Researcher: The target is cytidine deaminase from Bacteroidales: MKQKVIETIVNIYRFTELEPEIQVLITKAKEQTKNSYAPYSKFHVGAAVLLENGALFLGSNQENAAFPAGICAERVALSYANSEYPNEPVKAIAIAAYAQQEFSAQPVAPCGICRQSLLEVERRFQSPISIYLFGTEYIYHISSAEKLLPMAFSLDKNEA

The starting design is an 88-residue minibinder: AADELMKEAAQLLSEQFDDLIKNNGDQEDIILVAKKYAKIVKKLGNEELLKKLEEILEQLKKRGVNEEVINEITDVVEEQKKKLAKAA

In silico complex, binder last:
């Protein structure tokens, strides 16, 4: 019997400890929760994507009565960024959640579809995406999408 | 795009600093925000940002912030004054 250990480090920051560009990113993500369409869950999510060239792209979740037709905030921002800059790596993403008339006290992580979507972009450019998750007291930071999706599905036979 | 991001960051830091002063916030946070603002001033170097950094420096002096921090930010102010005088 053998074991394989996979670890994910979560860095915990106060807002004032973050680099200024990340503070802007988080602020944009929080603002985007107001543009969310979430009549079914009442769970409003905003996302902000920062590209390596400094460009920002924003998104909010858009629910649908046919639930599979809905799209998460992260995928809105990622798809827009990749459509505008198809060859530019993603440097970072910030995510904030607003429900019951307040921002989430605990940082909210991406769903499985969004983790896979982030990982696809990360692997495409071979460039890790820093993930920042807003909480009212603390921000969680994960250094790459791979760390949120251990043993992820891949069709690539020679991925480096 | 990067200059625009830094200008937004400067505005955010300016608001954080003023709020920390108004609410008698933690001195370590005040110093941290002030140092981050000084970095942006060094990078962008415009007159408006320099004026705010001078105000920040005066506030740090009033609060009895240690001399090492005061000297660090003073050096940025003096360097930027020289750069703006040359450009005139």
């Amino acid at each position: 019997m053998k074991q394989k250990v996979i670890e994910t480090i979560v860095n915990i920051y106060r807002f004032t400890e973050l680099e200024p560009e990340i503070q802007v990113l988080i602020t944009k993500a929080k603002e985007q929760t107001k543009n969310s369409y979430a009549p079914y869950s009442k769970f409003h999510v905003g996302a902000a994507v920062l590209l390596e060239n400094g460009a920002l792209f924003l998104g909010s979740n858009q629910e649908n009565a046919a639930f599979p037709a809905g799209i998460c905030a992260e995928r809105v921002a990622l798809s827009y960024a990749n459509s505008e800059y198809p060859n530019e790596p993603v440097k970072a993403i910030a995510i904030a959640a607003y429900a019951q008339q307040e921002f989430s006290a605990q940082p909210v992580a991406p769903c499985g579809i969004c983790r896979q979507s982030l990982l696809e972009v990360e692997r495409r450019f071979q460039s890790p995406i820093s993930i920042y998750l807003f909480g009212t007291e603390y921000i969680y930071h994960i250094s790459s999408a791979e760390k949120l999706l251990p043993m992820a599905f891949s069709l690539d036979k020679n991925e480096a | 795009a990067a200059d625009e991001l830094m200008k937004e960051a400067a505005q955010l830091l300016s608001e954080q600093f003023d709020d920390l002063i108004k609410n008698n916030g933690d001195q370590e946070d005040i110093i941290l925000v002030a140092k981050k603002y000084a970095k942006i001033v060094k990078k962008l170097g415009n007159e408006e940002l320099l004026k705010k950094l001078e105000e920040i420096l005066e506030q740090l002096k009033k609060r009895g912030v240690n001399e090492e921090v005061i000297n660090e930010i003073t050096d940025v102010v003096e360097e930027q004054k020289k750069k703006l005088a040359k450009a005139a």

Where do they meet?

Modeller: The binder's first two helices lie against a largely helical target surface running from R14 to K28, with P20 and V24 offering nonpolar patches among polar and charged neighbours. Every structure and binding outcome here is computed, not measured.

Researcher: The first step changes the binder's L to S at position 12, in helix 1. The leucine rests against target Q23 and V24.

Modeller: That is expected to hurt. No reliable bound arrangement emerges, perhaps because small, polar serine covers V24 poorly.

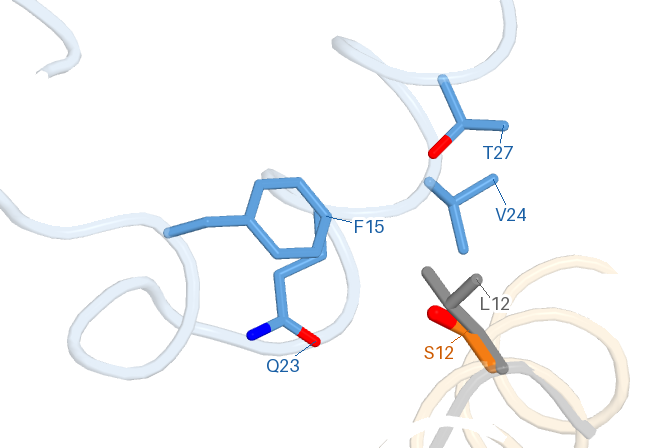
L to S at position 12 with target F15, Q23, V24 and T27; the old side chain is gray, the new orange and the target blue. The close-ups each come from a single predicted structure, whose polar contacts are dashed; the text counts only contacts that most of the models share.

Researcher: What about D to E at position 29, in helix 2, where aspartate forms a salt bridge with target R14?

Modeller: Predicted binding hardly changes. The longer glutamate packs against and hydrogen-bonds to target T16 instead, apparently an even trade. D29 stays.

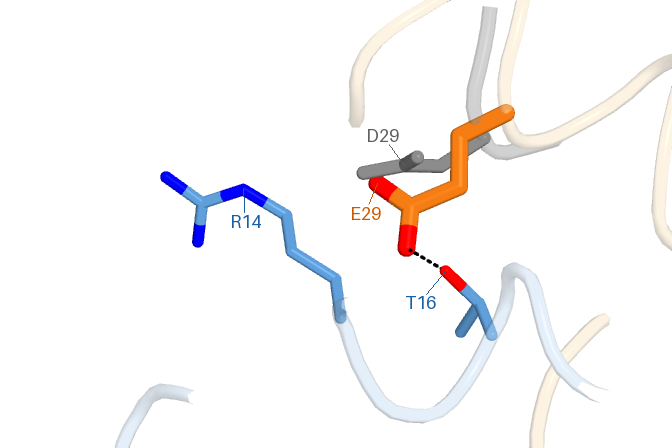
D to E at position 29, with target R14 and T16.

Researcher: Next are L to F at position 5 and V to H at position 33. L5 meets target E21 and V24, while V33 grazes target T16.

Modeller: Together they are expected to hurt badly, leaving the binder's placement uncertain. Either ring might crowd the interface, but their effects cannot be separated.

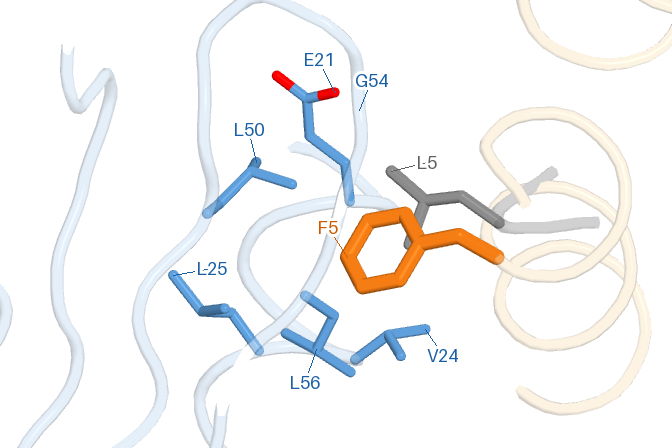
L to F at position 5, with target E21, V24, L25, L50, G54 and L56.

Researcher: And E to I at position 8? This helix 1 glutamate touches target V24 and pairs with target K28.

Modeller: The prediction is about level, so E8 remains. Isoleucine keeps the V24 contact without the salt bridge, suggesting that this charge pair is dispensable.

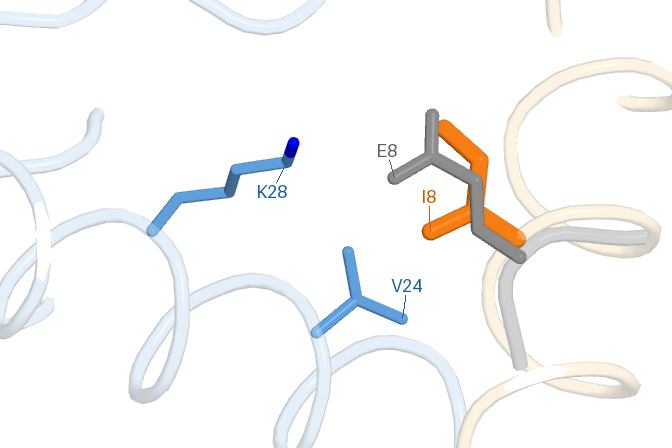
E to I at position 8, with target V24 and K28.

Researcher: Now take L to M at position 5 with L to R at position 32. These leucines cover target E21 and V24, and target T16 and E17, respectively.

Modeller: The pair is expected to hurt, and yields no dependable complex. Longer, more flexible side chains may pack less snugly, though either mutation could be responsible.

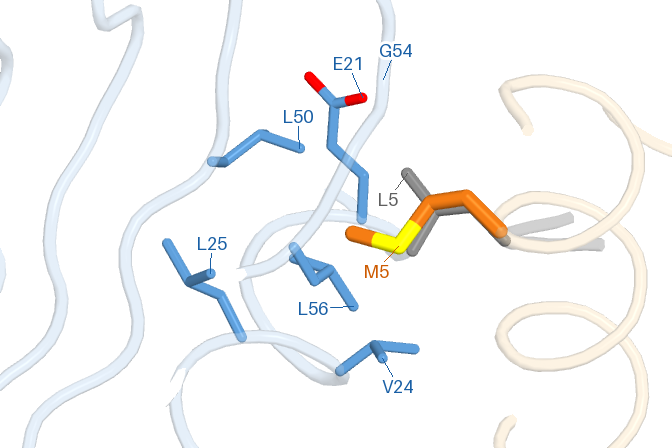
L to M at position 5, with target E21, V24, L25, L50, G54 and L56.

Researcher: How about A to I at position 9 and L to H at position 32? A9 sits against target P20, and L32 against target T16 and E17.

Modeller: Expect these to hurt: the binder has no convincing docked position. Isoleucine may overfill alanine's space, or histidine may replace leucine's packing poorly.

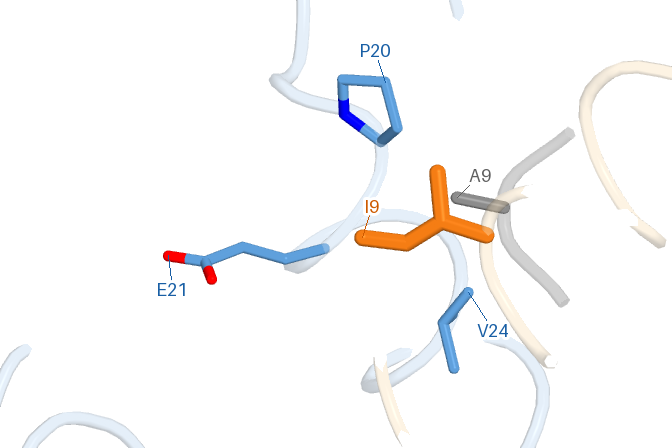
A to I at position 9, with target P20, E21 and V24.

Researcher: Then comes L to A at position 13, another helix 1 contact with target P20.

Modeller: This mutation is expected to hurt. The binding geometry becomes uncertain, plausibly because a methyl group cannot reach the proline ring as leucine does.

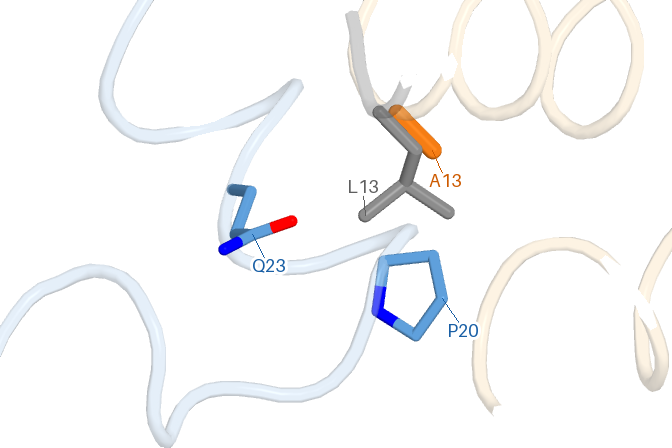
L to A at position 13, with target P20 and Q23.

Researcher: What of A to Y at position 2? This alanine, early in helix 1, has no consistent target contact.

Modeller: Tyrosine is expected to help, and this becomes the best design so far. It brushes target N53 and G54, possibly extending the interface onto that turn, although such light contact is only a partial explanation.

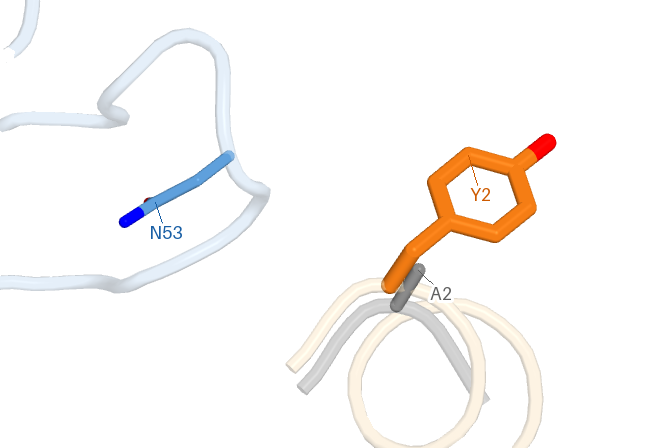
A to Y at position 2, with target N53.

Researcher: From there, take Y to Q at position 2 and L to G at position 12, replacing the contacts with target N53 and G54, and with target Q23 and V24.

Modeller: No real change is predicted, so Y2 and L12 stay. Glutamine skims target E21, E52, N53 and G54, while glycine makes no lasting contact. Given the serine result, that is surprising: leucine's packing is not always essential, and the contacts do not explain why.

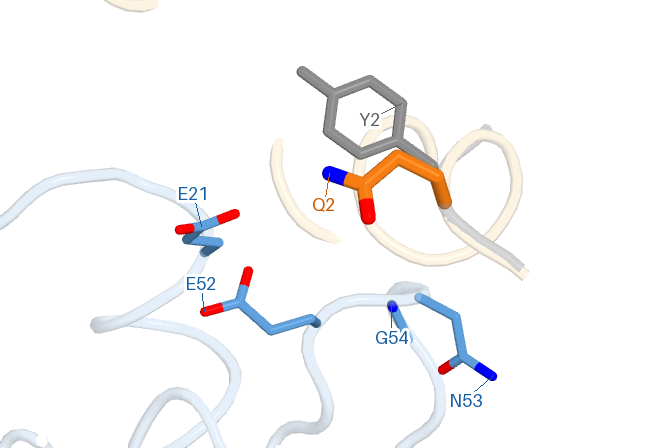
Y to Q at position 2, with target E21, E52, N53 and G54.

Researcher: What about K to R at position 52, in helix 3, with no steady target partner?

Modeller: It is expected to be neutral and is not kept. Arginine preserves the charge and also finds no partner. Elsewhere, binder Q16 loses its packing on target F15, at little apparent cost.

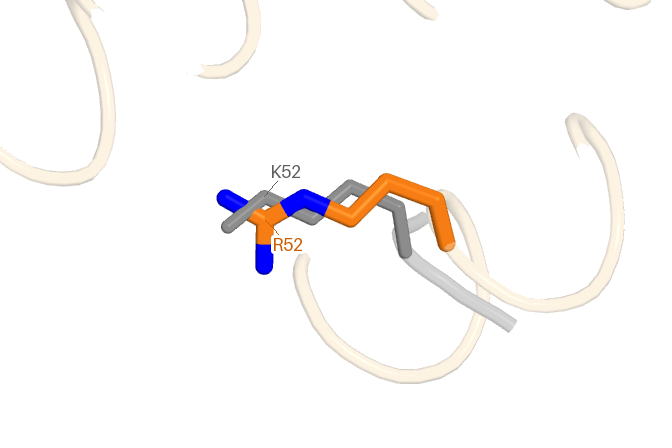
K to R at position 52, with no target residue close enough to draw.

Researcher: And Q to E at position 59, also in helix 3 and clear of the target?

Modeller: Predicted binding stays much the same, probably because the added charge lies away from the interface. Q59 remains.

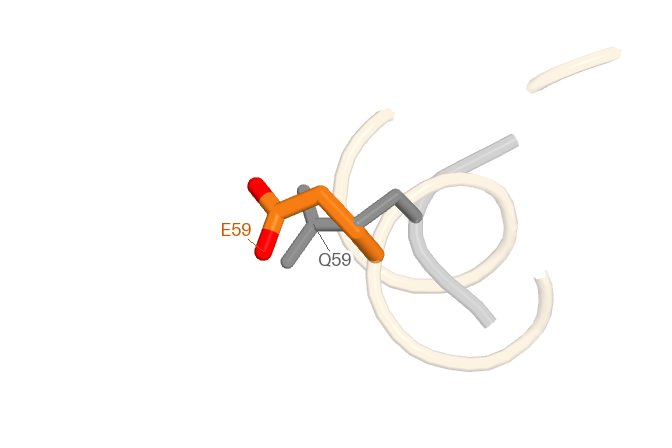
Q to E at position 59, with no target residue close enough to draw.

Researcher: The next step pairs A to E at position 9 with Q to K at position 16. A9 touches target P20; in the starting design, binder Q16 packs against target F15 and hydrogen-bonds to target Q23.

Modeller: This is expected to hurt severely, with no trustworthy placement. Glutamate would press a charge against the proline, and lysine cannot accept hydrogen bonds as glutamine can. Either might matter.

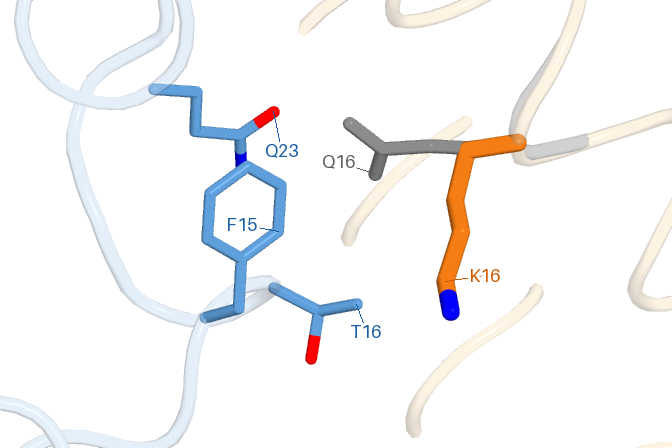
Q to K at position 16, laid onto the earlier design's pose, with target F15, T16 and Q23.

Researcher: Consider A to S at position 1 and I to V at position 40. The terminal alanine lies against target G54, and the helix 2 isoleucine against target P20.

Modeller: The combination is expected to help, making it the best design so far. S1 only grazes G54, while V40 still meets P20. Binder M6 gains packing on target E21, and binder K36 and K39 form salt bridges with target E19, although K36 loses backbone hydrogen bonds to target T16 and L18. The binder may settle differently, but neither mutation alone can take credit.

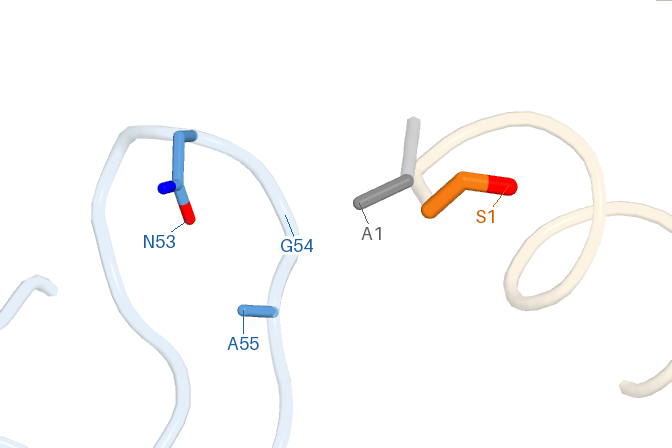
A to S at position 1, with target N53, G54 and A55.

Researcher: Next, D to P at position 29 and L to V at position 32. D29 now bonds with target R14 and T16, while L32 lightly touches target T16 and E17.

Modeller: They are expected to hurt considerably. P29 has no stable contact, and V32 just brushes T16. Binder K36 regains its bond to target L18 but loses E19, while binder Q16 and V33 lose packing on target F15 and T16, respectively. Proline removes a charge and may disturb helix 2, though the shorter valine could contribute.

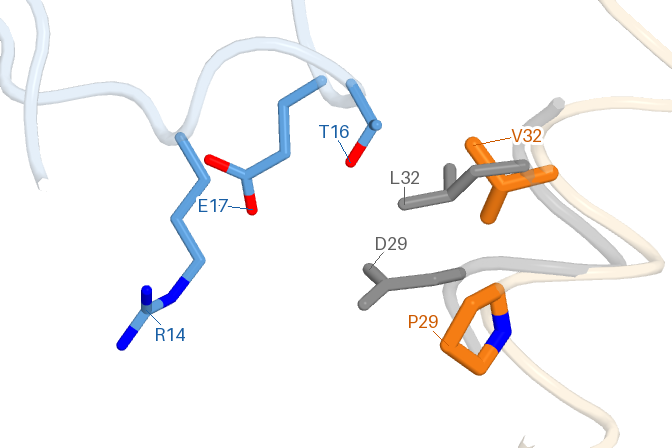
D to P at position 29 and L to V at position 32, with target R14, T16 and E17.

Researcher: What about A to L at position 9, against target P20, with L to W at position 32, beside target T16 and E17?

Modeller: Expect that to hurt greatly. No credible complex forms in the prediction, possibly from crowding. Every replacement of A9 has fared poorly, but always alongside another mutation.

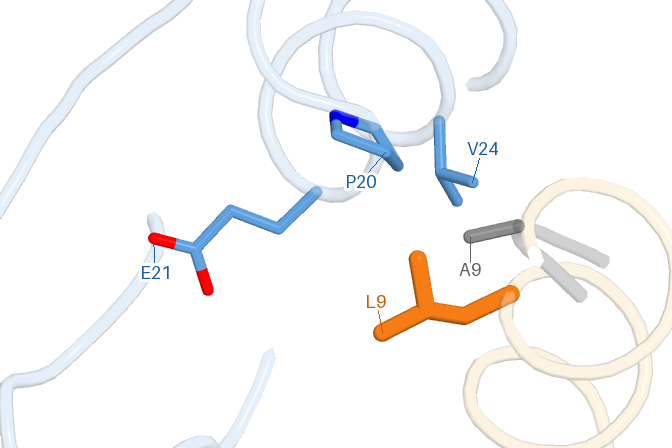
A to L at position 9, with target P20, E21 and V24.

Researcher: And V to T at position 33, where the helix 2 valine now packs against target T16?

Modeller: This one is expected to help a great deal and becomes the best design so far. Threonine makes only slight contact with T16, so the contacts do not explain the gain. A hydroxyl on a valine-sized side chain may suit this polar surface.

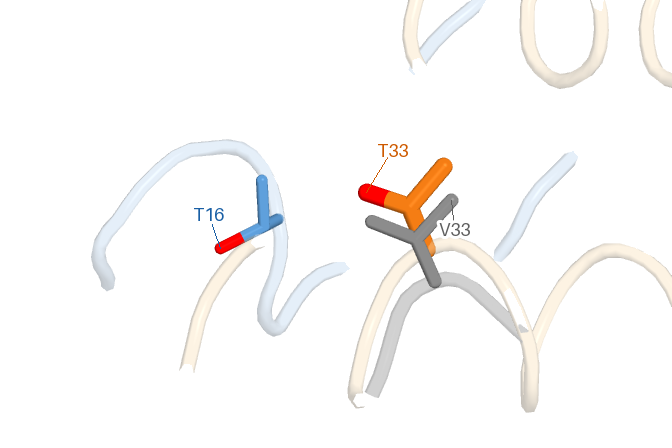
V to T at position 33, with target T16.

Researcher: How does L to M at position 32 fare, with the leucine resting on target T16 and E17?

Modeller: It is expected neither to help nor to hurt, so L32 stays. Methionine keeps both contacts, probably because it is similarly sized and nonpolar, and binder K36 adds packing on target E17.

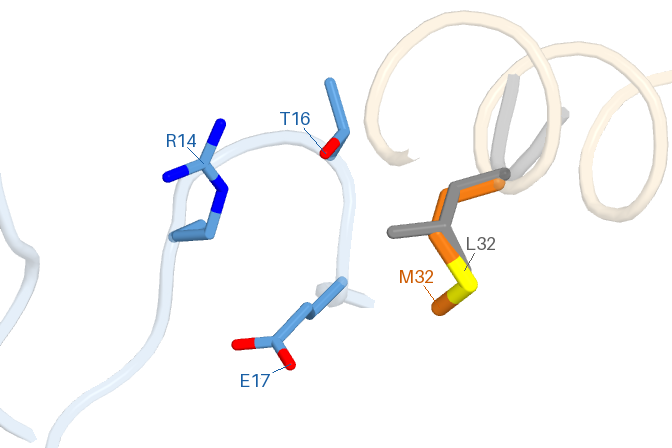
L to M at position 32, with target R14, T16 and E17.

Researcher: Then L to Y at position 13, the leucine against target P20?

Modeller: Tyrosine is expected to hurt sharply, leaving no well-defined binding mode. Alanine also fared poorly here, suggesting that this spot needs a medium-sized nonpolar side chain.

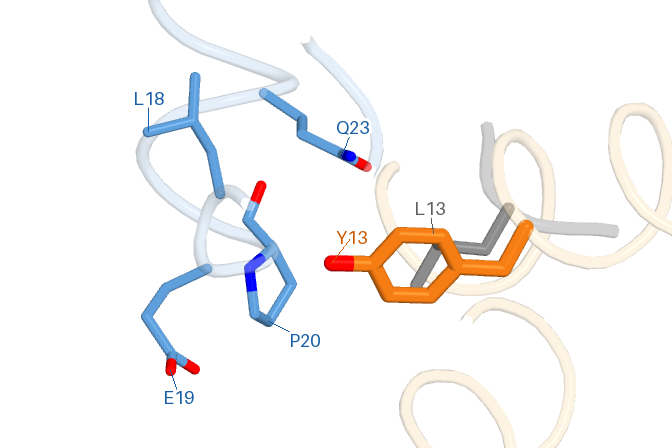
L to Y at position 13, with target L18, E19, P20 and Q23.

Researcher: Which design is best overall?

Modeller: The one carrying S1, Y2, T33 and V40, which is predicted to bind far better than the start: SYDELMKEAAQLLSEQFDDLIKNNGDQEDIILTAKKYAKVVKKLGNEELLKKLEEILEQLKKRGVNEEVINEITDVVEEQKKKLAKAA

Its modelled interface is confident. Binder Y2 now packs against target N53 and G54 and hydrogen-bonds to target K91.

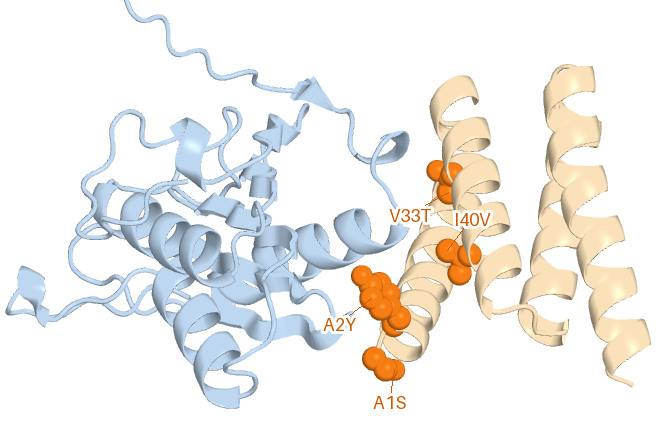
The final complex, with the target pale blue, the binder pale orange and side chains that differ from the start as orange spheres.

Researcher: So what does this target want from a binder?

Modeller: The predictions favor compact nonpolar packing around target P20, from binder A9, L13 and V40, and over target V24, from binder L5 and, less strictly, L12. Beside target T16 and E17, they favor leucine or methionine at position 32 and threonine at 33. Tyrosine at position 2 is preferred to alanine.

Around that core, binder D26 and D29 pair with target R14, binder K36 and K39 with target E19, and binder Q16 hydrogen-bonds to target Q23. Position 29 also accepts glutamate, and the charge at position 8 appears optional.

The predictions argue against alanine or tyrosine at position 13 and serine at 12. More tentatively, since these came in pairs, avoid enlarging position 9, proline at 29, lysine at 16, and aromatic rings at 5, 32 or 33.